# Designing a minibinder against PdaC

The target is the peptidoglycan-N-acetylmuramic acid deacetylase PdaC from Bacillales: MKKWLALATLPLAYTVGATLYARIKKPSRITRSLASPNTVYLTFDDGPNPYYTPQLLDLLKRYDAKATFFVVGELAQKYPHLLRRMHKEGHAIGIHHYAHKSAWQLTPHQLQQQIEQTRRIIYAITGVRTHLYRPPWGHFNAATMHIAKHDYVVLWSHIFKDWKATHNNLHLLKHPIADGSILLLHDNGDTKGADSTAPSVMLKALEGFLATATQQFLALPGEDNEC

The starting binder has 80 residues: SNIHFSRSFYASLLKLSPEDLMLGMKMFANKMKQMEEDPHMDFDEQLAHIIVEFGEKNPRLRAVLEENGVDIEELKRELQ

This is the structural model for those sequences.
């Protein structure tokens, strides 16, 4: 009987348990905000997208805002010119796996390959070795903390459900945002369950926010100087 | 607004009995199978749905959660 209970708990311990354990026992390993006066950190997941990412980069340049892009490695390979533009225009680039898969679906070896392959792709394109990592869905497995021991594991303080063109929380951008906040947005709508045009709605809301903001917008610190 | 749990909240989950913790984890796994309606729902929101359901179905566990700083009714409003 105890063997059946132990067998039933191993998958939950590897997935849900590991995700809770990191939050309970290793909160210093997870970044949700920074102690940075007069600063907001814009972050974008799931890109690059050949249609929306250029529009986002144009918008950011217009307001002299810097951001952080957590890119999917296979899309980075497909659109390397967008990563070169991100780097040239002063943005940081982080890892959002090679394919947009949950750590809960990955063995330790597969997770390591998802992270390291994407890191190598970003380096080959930009010359920068990034230490910024955001796991899809905020999911950890039992190997995540060891594999990412030299990375900044970045989550968020604010999420807006901006993969939806309607019934999102983008209205929250009309209210004050605390200094050091890390905002999670998405520059790609071509993911499962997303509205393909949702980034157009996000861009309109973001422009309103940037136009009235009194805070500066900086890229998250990465460790490219270790190269 | 946005759903975030304090460090002390996560630590309060360790005060549940092993049986109640296992029940909560099983409810989480079952809820994940049923959450195909919003495949972009992150872990914190997934956890919030489980806590609300758990507290509504078990008054003893609701009391434990609330003694440790979880406001179930506020969490329900944020999930709407």
């Amino acid at each position: 009987m105890k063997k059946w209970l132990a067998l039933a708990t191993l998958p939950l311990a590897y997935t849900v348990g590991a995700t809770l354990y990191a939050r309970i026992k290793k909160p210093s390993r997870i970044t949700r905000s920074l102690a940075s006066p007069n600063t907001v950190y814009l972050t974008f997941d799931d890109g690059p997208n050949p249609y929306y990412t250029p529009q986002l980069l144009d918008l950011l340049k217009r307001y002299d805002a810097k951001a952080t892009f957590f890119v999917v490695g296979e899309l980075a390979q497909k659109y390397p010119h967008l990563l070169r533009r991100m780097h040239k225009e002063g943005h940081a680039i982080g890892i959002h796996h090679y394919a947009h898969k949950s750590a809960w679906q990955l063995t330790p070896h597969q997770l390591q390959q998802q992270i390291e392959q994407t890191r190598r792709i970003i380096y080959a394109i930009t010359g920068v070795r990034t230490h910024l990592y955001r796991p899809p869905w905020g999911h950890f497995n039992a190997a995540t903390m060891h594999i990412a021991k030299h990375d900044y594991v970045v989550l968020w303080s604010h999420i807006f459900k901006d993969w939806k063109a309607t019934h999102n929380n983008l209205h929250l951008l009309k209210h004050p945002i605390a200094d050091g906040s890390i905002l999670l947005l998405h520059d790609n709508g071509d993911t499962k369950g997303a509205d393909s045009t949702a980034p157009s709605v996000m861009l309109k809301a973001l422009e309103g926010f940037l136009a009235t903001a009194t805070q500066q917008f900086l890229a998250l610190p990465g460790e490219d100087n270790e190269c | 607004s946005n759903i975030h749990f304090s460090r002390s909240f996560y630590a309060s989950l360790l005060k549940l009995s092993p049986e109640d913790l296992m029940l909560g984890m099983k409810m989480f796994a079952n809820k994940m199978k049923q959450m195909e309606e919003d495949p972009h729902m992150d872990f914190d929101e997934q956890l919030a749905h489980i806590i609300v359901e758990f507290g509504e179905k078990n008054p003893r566990l609701r009391a434990v959660l609330e003694e440790n700083g979880v406001d179930i009714e506020e969490l329900k409003r944020e999930l709407q």

The site combines a largely hydrophobic target helix, carrying L12, V16, L20 and I24, with the target's aromatic W104, W137, H139, W156 and W163. The target's R23, R32 and K161 add positive charge.

All structures and binding changes here are model predictions, not experimental observations. Each variant is compared with the reference, the best design so far, which is initially the starting binder.

## Variant 1

Y10F, F28A, F43L and L47V together give a large loss in predicted affinity. No reliable bound structure emerges. In the reference, the binder's F43, in helix 3, rests against the target's T19, L20, R23, W104 and H139, while F28, in helix 2, meets the target's V16 and W104. Shrinking both rings plausibly leaves gaps, though the four substitutions cannot be separated.

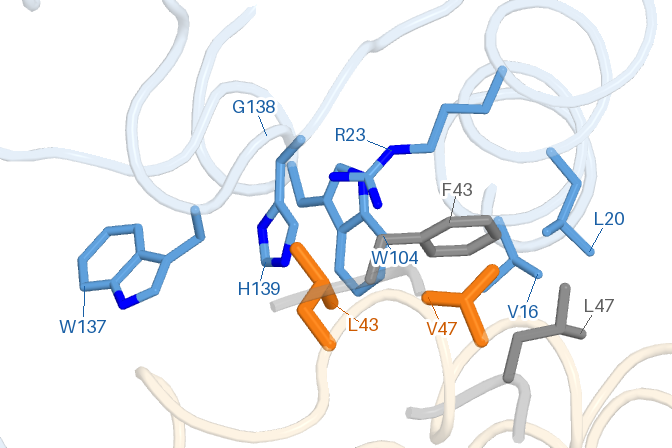
F43L and L47V near the target's L20, R23, W104 and H139, with old side chains gray, new ones orange and target residues blue. Dashes in these pictures mark polar contacts in a single prediction; only those that persist from model to model count as bonds in the text.

## Variant 2

With F28E, D42E, D44S and L47I, the binder is predicted to underperform the reference by far. Its placement becomes uncertain. Glutamate brings charge to the nonpolar contact made by F28, and serine cannot keep the salt bridges from the binder's D44 to the target's R23 and R32. Either could be costly.

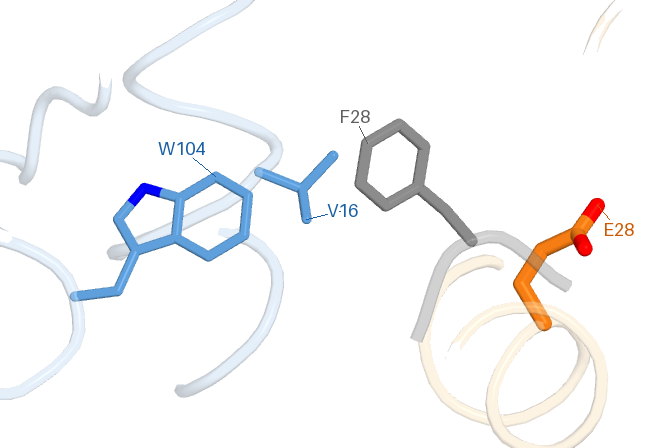
F28E overlaid on the reference pose, beside the target's V16 and W104.

## Variant 3

Should F28N and L47Y be adopted, the target is expected to be held much more weakly. The model finds no convincing complex. Asparagine is a small, polar substitute for the ring against the target's V16 and W104. Tyrosine may also crowd helix 3, where the binder's L47 only grazes the target's L20.

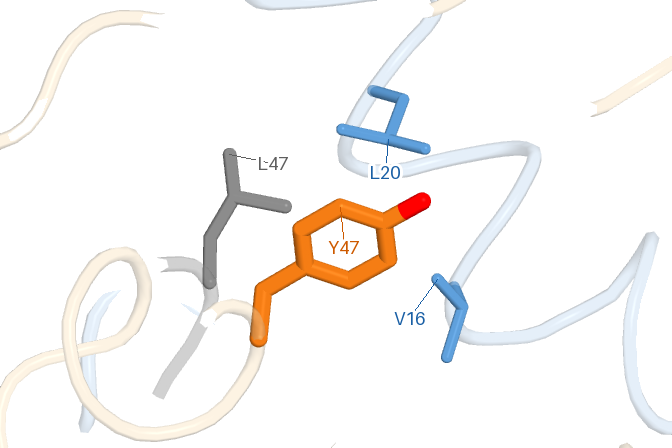
L47Y beside the target's V16 and L20.

## Variant 4

Consider M22P and D42S: predicted affinity is sharply lowered. The binder's M22 lies against the target's T9, and its loop residue D42 against the target's W156. There is no dependable new pose to inspect, but proline lacks a backbone NH and may distort helix 2.

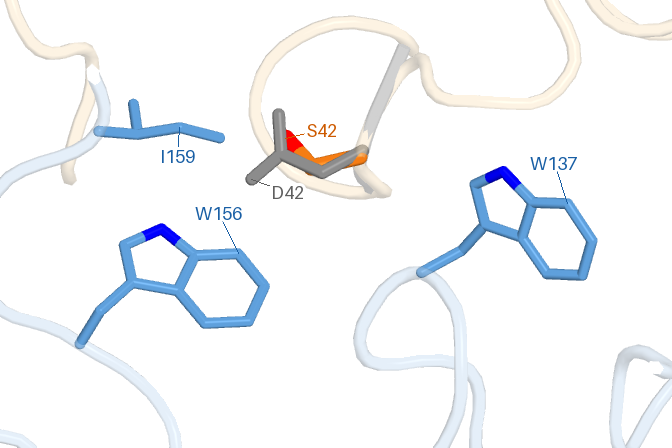
D42S near the target's W137, W156 and I159.

## Variant 5

P18F with D44E gives a large predicted loss. The binding mode is unresolved. The binder's P18, in helix 1, has no lasting target contact, and glutamate preserves the charge facing the target's R23 and R32, so the contacts do not explain this result.

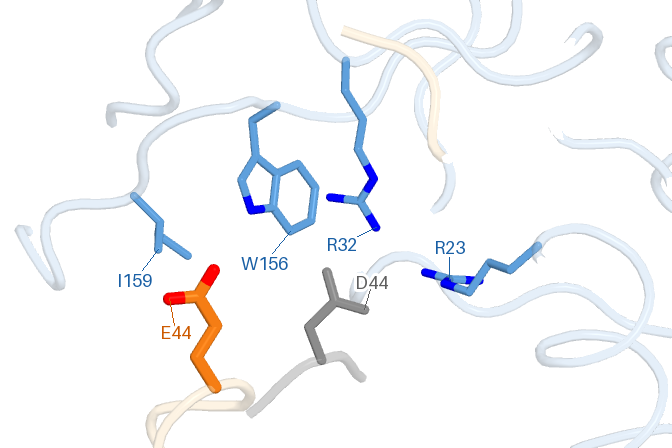
D44E overlaid on the reference pose, near the target's R23 and R32.

## Variant 6

Carrying P39E and D44E, the binder is predicted to perform about like the reference. Its E44 keeps both salt bridges and also leans on the target's R23. In the loop, P39 had a backbone hydrogen bond to the target's W137 and lay against G193; E39 merely brushes G193. The binder's H40 also loses touch with the target's A194. These changes may offset one another, and neither substitution is kept.

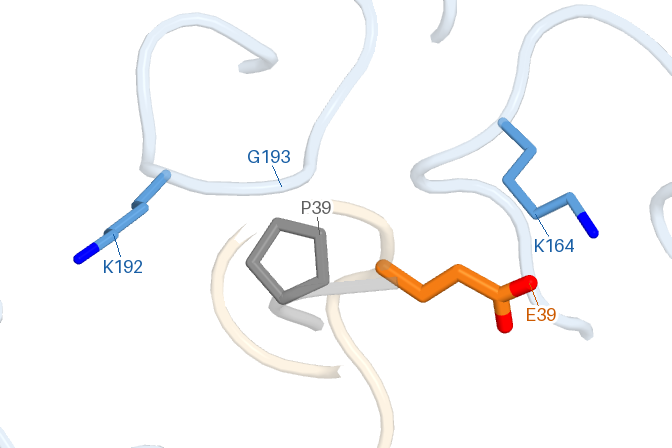
P39E near the target's K164, K192 and G193.

## Variant 7

If M32K and F43E are adopted, the modelled hold on the target becomes far weaker. No trustworthy pose results. Both original binder residues touch the target's W104, and both replacements are charged. Burying charge means stripping away water, a likely penalty here.

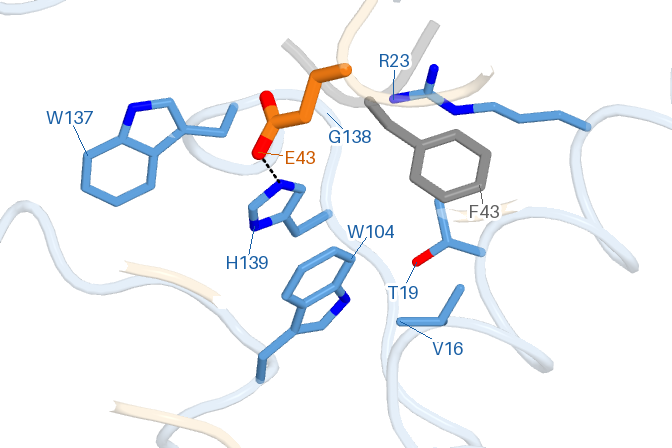
F43E among the target's T19, R23, W104 and H139.

## Variant 8

Take Y10Q and E45R: computed affinity drops steeply. The model cannot place this variant confidently. Glutamine removes the helix 1 ring lying across the target's L20, R23 and I24. Arginine reverses the charge that paired with the target's K161, potentially turning attraction into repulsion.

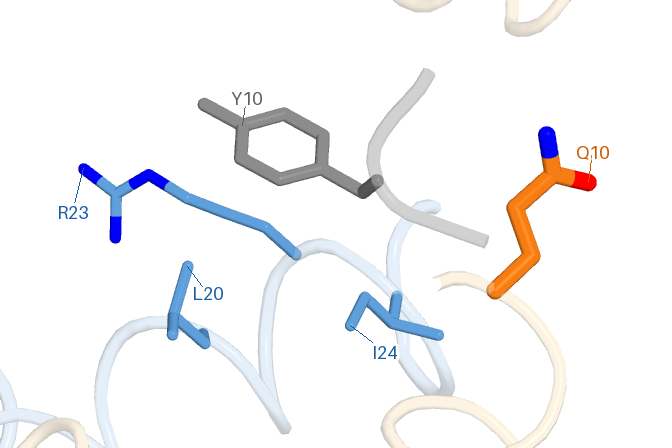
Y10Q overlaid on the reference pose, beside the target's L20, R23 and I24.

## Variant 9

F28K with L47E brings a large loss in predicted affinity. The complex is poorly defined. Charges replace hydrophobic binder residues beside the target's V16, W104 and L20, which probably suits this nonpolar surface badly. Every change at binder position 28 so far has accompanied one at 47, so their effects remain entangled.

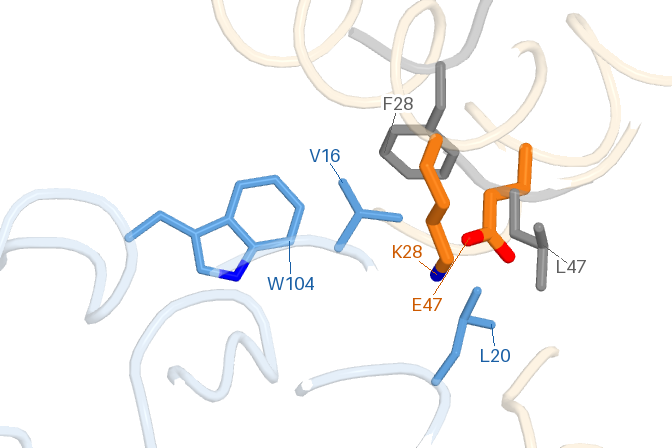
F28K and L47E overlaid on the reference pose, near the target's V16, L20 and W104.

## Variant 10

With R7Y, L14F, D38N and F43H, the binder is predicted to fall far short of the reference. No credible pose is found. The first two alter helix 1 near the target's P27 and I24, and the third neutralizes a hydrogen-bond partner of the target's W163. Histidine retains a ring at binder position 43, but may be too small and polar for its surroundings.

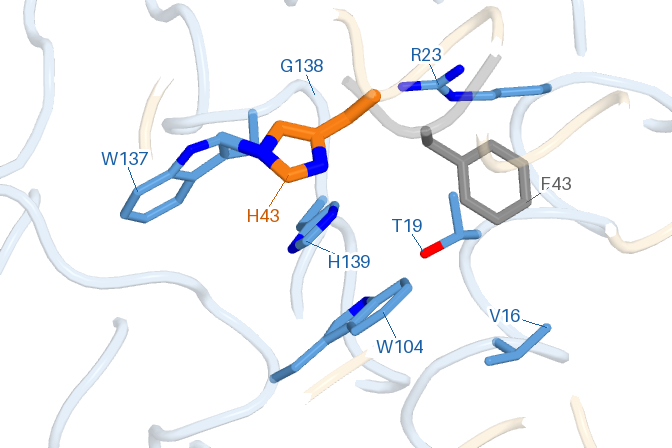
F43H among the target's T19, R23, W104 and H139.

## Variant 11

Should K31M and P39E be adopted, the target is expected to be held much more tightly. The binder's K31 had no persistent contact, whereas M31 lays a flexible, nonpolar side chain on the target's W104. E39 gives up proline's hydrogen bond to the target's W137 but now contacts H100, W137, T191 and K192. It hydrogen-bonds to that lysine's backbone, partly through its own backbone.

The binder's A11, L13 and L14 also settle against the target helix, although D44 loses its bridge to the target's R23. E39 made none of these contacts in variant 6, so its fit seems to depend on context. Both substitutions enter the reference.

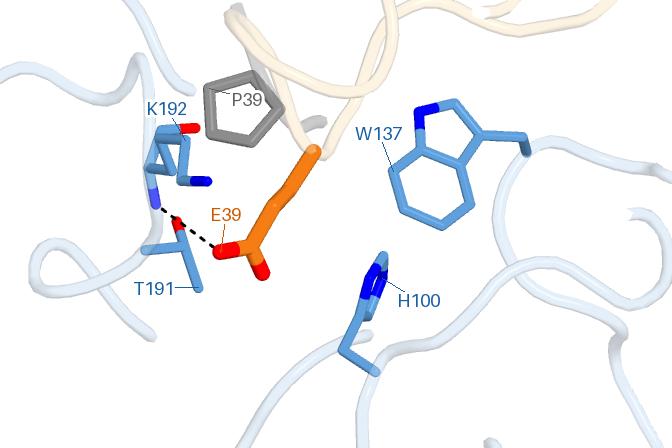
P39E with the old binder overlaid on the variant's pose, beside the target's H100, W137, T191 and K192.

## Variant 12

Consider D42R and F43D: predicted affinity is greatly lowered. The pose becomes unreliable. Arginine adds bulk and positive charge beside the target's W156. Aspartate removes the phenyl ring, which in this reference also reaches the target's V16, and probably leaves a hydrophobic surface uncovered.

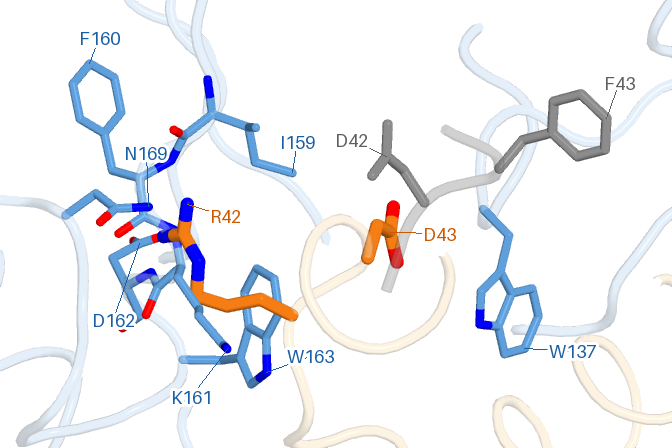
F43D and D42R overlaid on the reference pose, near the target's W137, I159, K161 and W163.

## Variant 13

F43T and E45V give a large predicted loss. No clear binding mode remains. Threonine is probably too short to span the target's helix and W104 as phenylalanine does, while valine forfeits the salt bridge to the target's K161. Both also branch close to the backbone, which may strain helix 3.

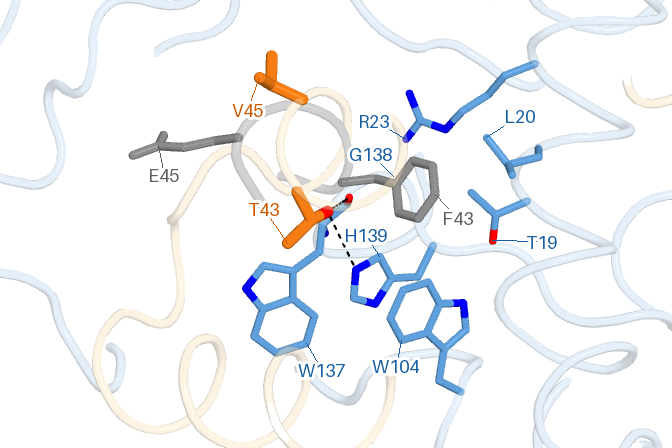
F43T and E45V, with the target's T19, L20, R23, W104 and H139.

## Variant 14

With S17G, F28L, D42S and E56G, the binder is predicted to outperform the reference. Its F28 had come to rest on the target's L12, T15 and V16; L28 keeps these and adds P11 and W104. This suggests that the position needs hydrophobic bulk but not necessarily a ring.

The binder's S42 still meets the target's W156, which points suspicion toward proline in variant 4. Neither glycine has a lasting target contact. The gain comes despite losing the binder's L13 contact with the target's L20 and its E45 bridge to the target's K161. All four substitutions are carried forward, with none individually credited.

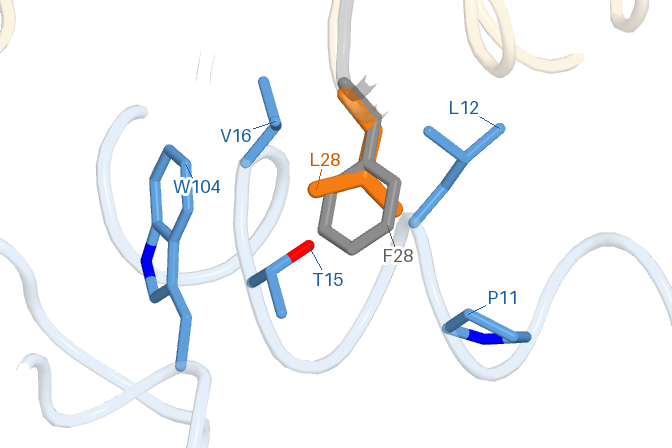
F28L against the target's P11, L12, T15, V16 and W104.

## Variant 15

If E39P and D44E are adopted, the modelled hold on the target weakens. The binder's E44 reaches both the target's R23 and R32, where D44 reached only R32. Proline restores the backbone hydrogen bond to the target's W137, but loses H100, T191 and the hydrogen bonds to K192. The binder's E36 also loses its bond to that lysine. These losses appear to outweigh the gains, which include contacts from the binder's D38 and H40 to the target's W163 and D46, respectively.

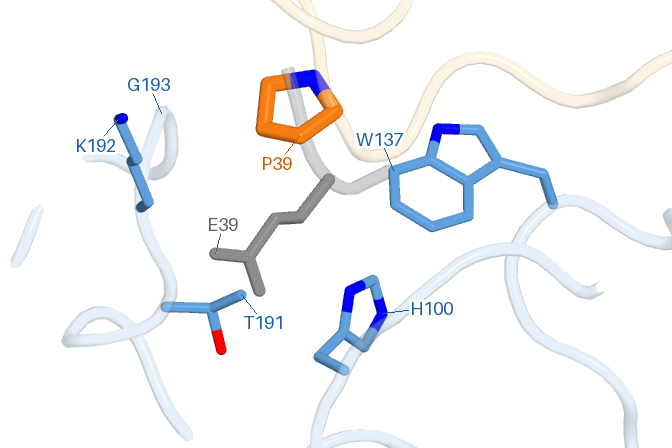
E39P near the target's H100, W137, T191, K192 and G193.

## Variant 16

Consider P18F and D44E on this reference: predicted affinity is raised. Where P18 made no stable contact, F18 covers the target's T9, L12 and A13, extending the hydrophobic interface. The longer E44 adds a salt bridge to the target's R23 while keeping R32. Both substitutions are retained.

This same pair gave a large predicted loss in variant 5. The intervening changes may have positioned the binder to use it, a reminder that substitutions depend on their background.

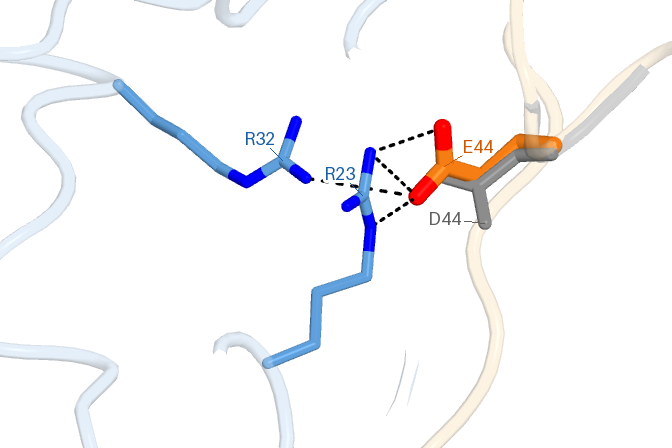
D44E beside the target's R23 and R32.

## Variant 17

R7K, Y10K, F18G and F43A give a large loss in predicted affinity. The model no longer settles on a pose. Three aromatic side chains that lay along the target helix disappear together, a likely cause. Lysine may also fail to reproduce the hydrogen bond from the binder's R7 to the backbone of the target's I24.

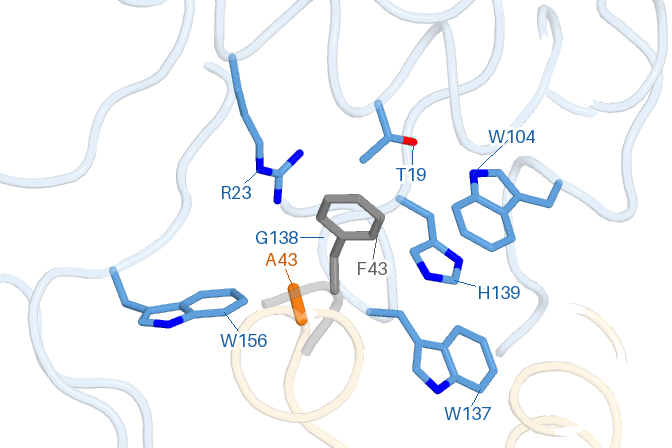
F43A overlaid on the reference pose, among the target's T19, R23, W104 and H139.

## The resulting design

Variant 16 is the best overall, with a confidently modelled interface and far stronger predicted binding than the start. It carries S17G, P18F, F28L, K31M, P39E, D42S, D44E and E56G.

Its sequence is: SNIHFSRSFYASLLKLGFEDLMLGMKMLANMMKQMEEDEHMSFEEQLAHIIVEFGGKNPRLRAVLEENGVDIEELKRELQ

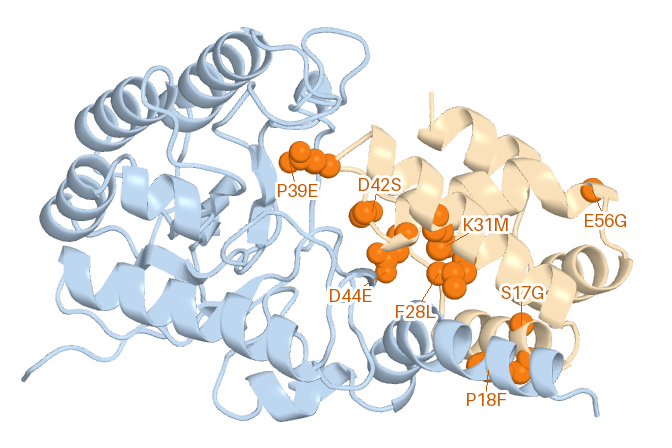
The whole final complex, with the target pale blue, the binder pale orange and side chains that differ from the start as orange spheres.

## What this target wants

The predictions favor broad hydrophobic coverage of the target helix and W104. On the binder, that means aromatic rings at 10, 18 and 43, leucine at 14 and 28, and methionine at 31 and 32. F43 looks central: every variant replacing it fares far worse, although each also changes something else.

Around this core, the predictions favor binder E39 against the target's T191–K192 loop and an acidic residue at 44 facing the target's R23 and R32. The binder's D38, H40 and Q46 supply hydrogen bonds to the target's W163, T191 and H139, respectively. Serine is accommodated at binder position 42, and the salt bridge from E45 appears dispensable.

The modelled results argue against small or polar replacements at binder positions 28 and 43, new charges against the nonpolar surface, and proline within helix 2. Because the substitutions come in groups, these preferences are best reassessed in each new background.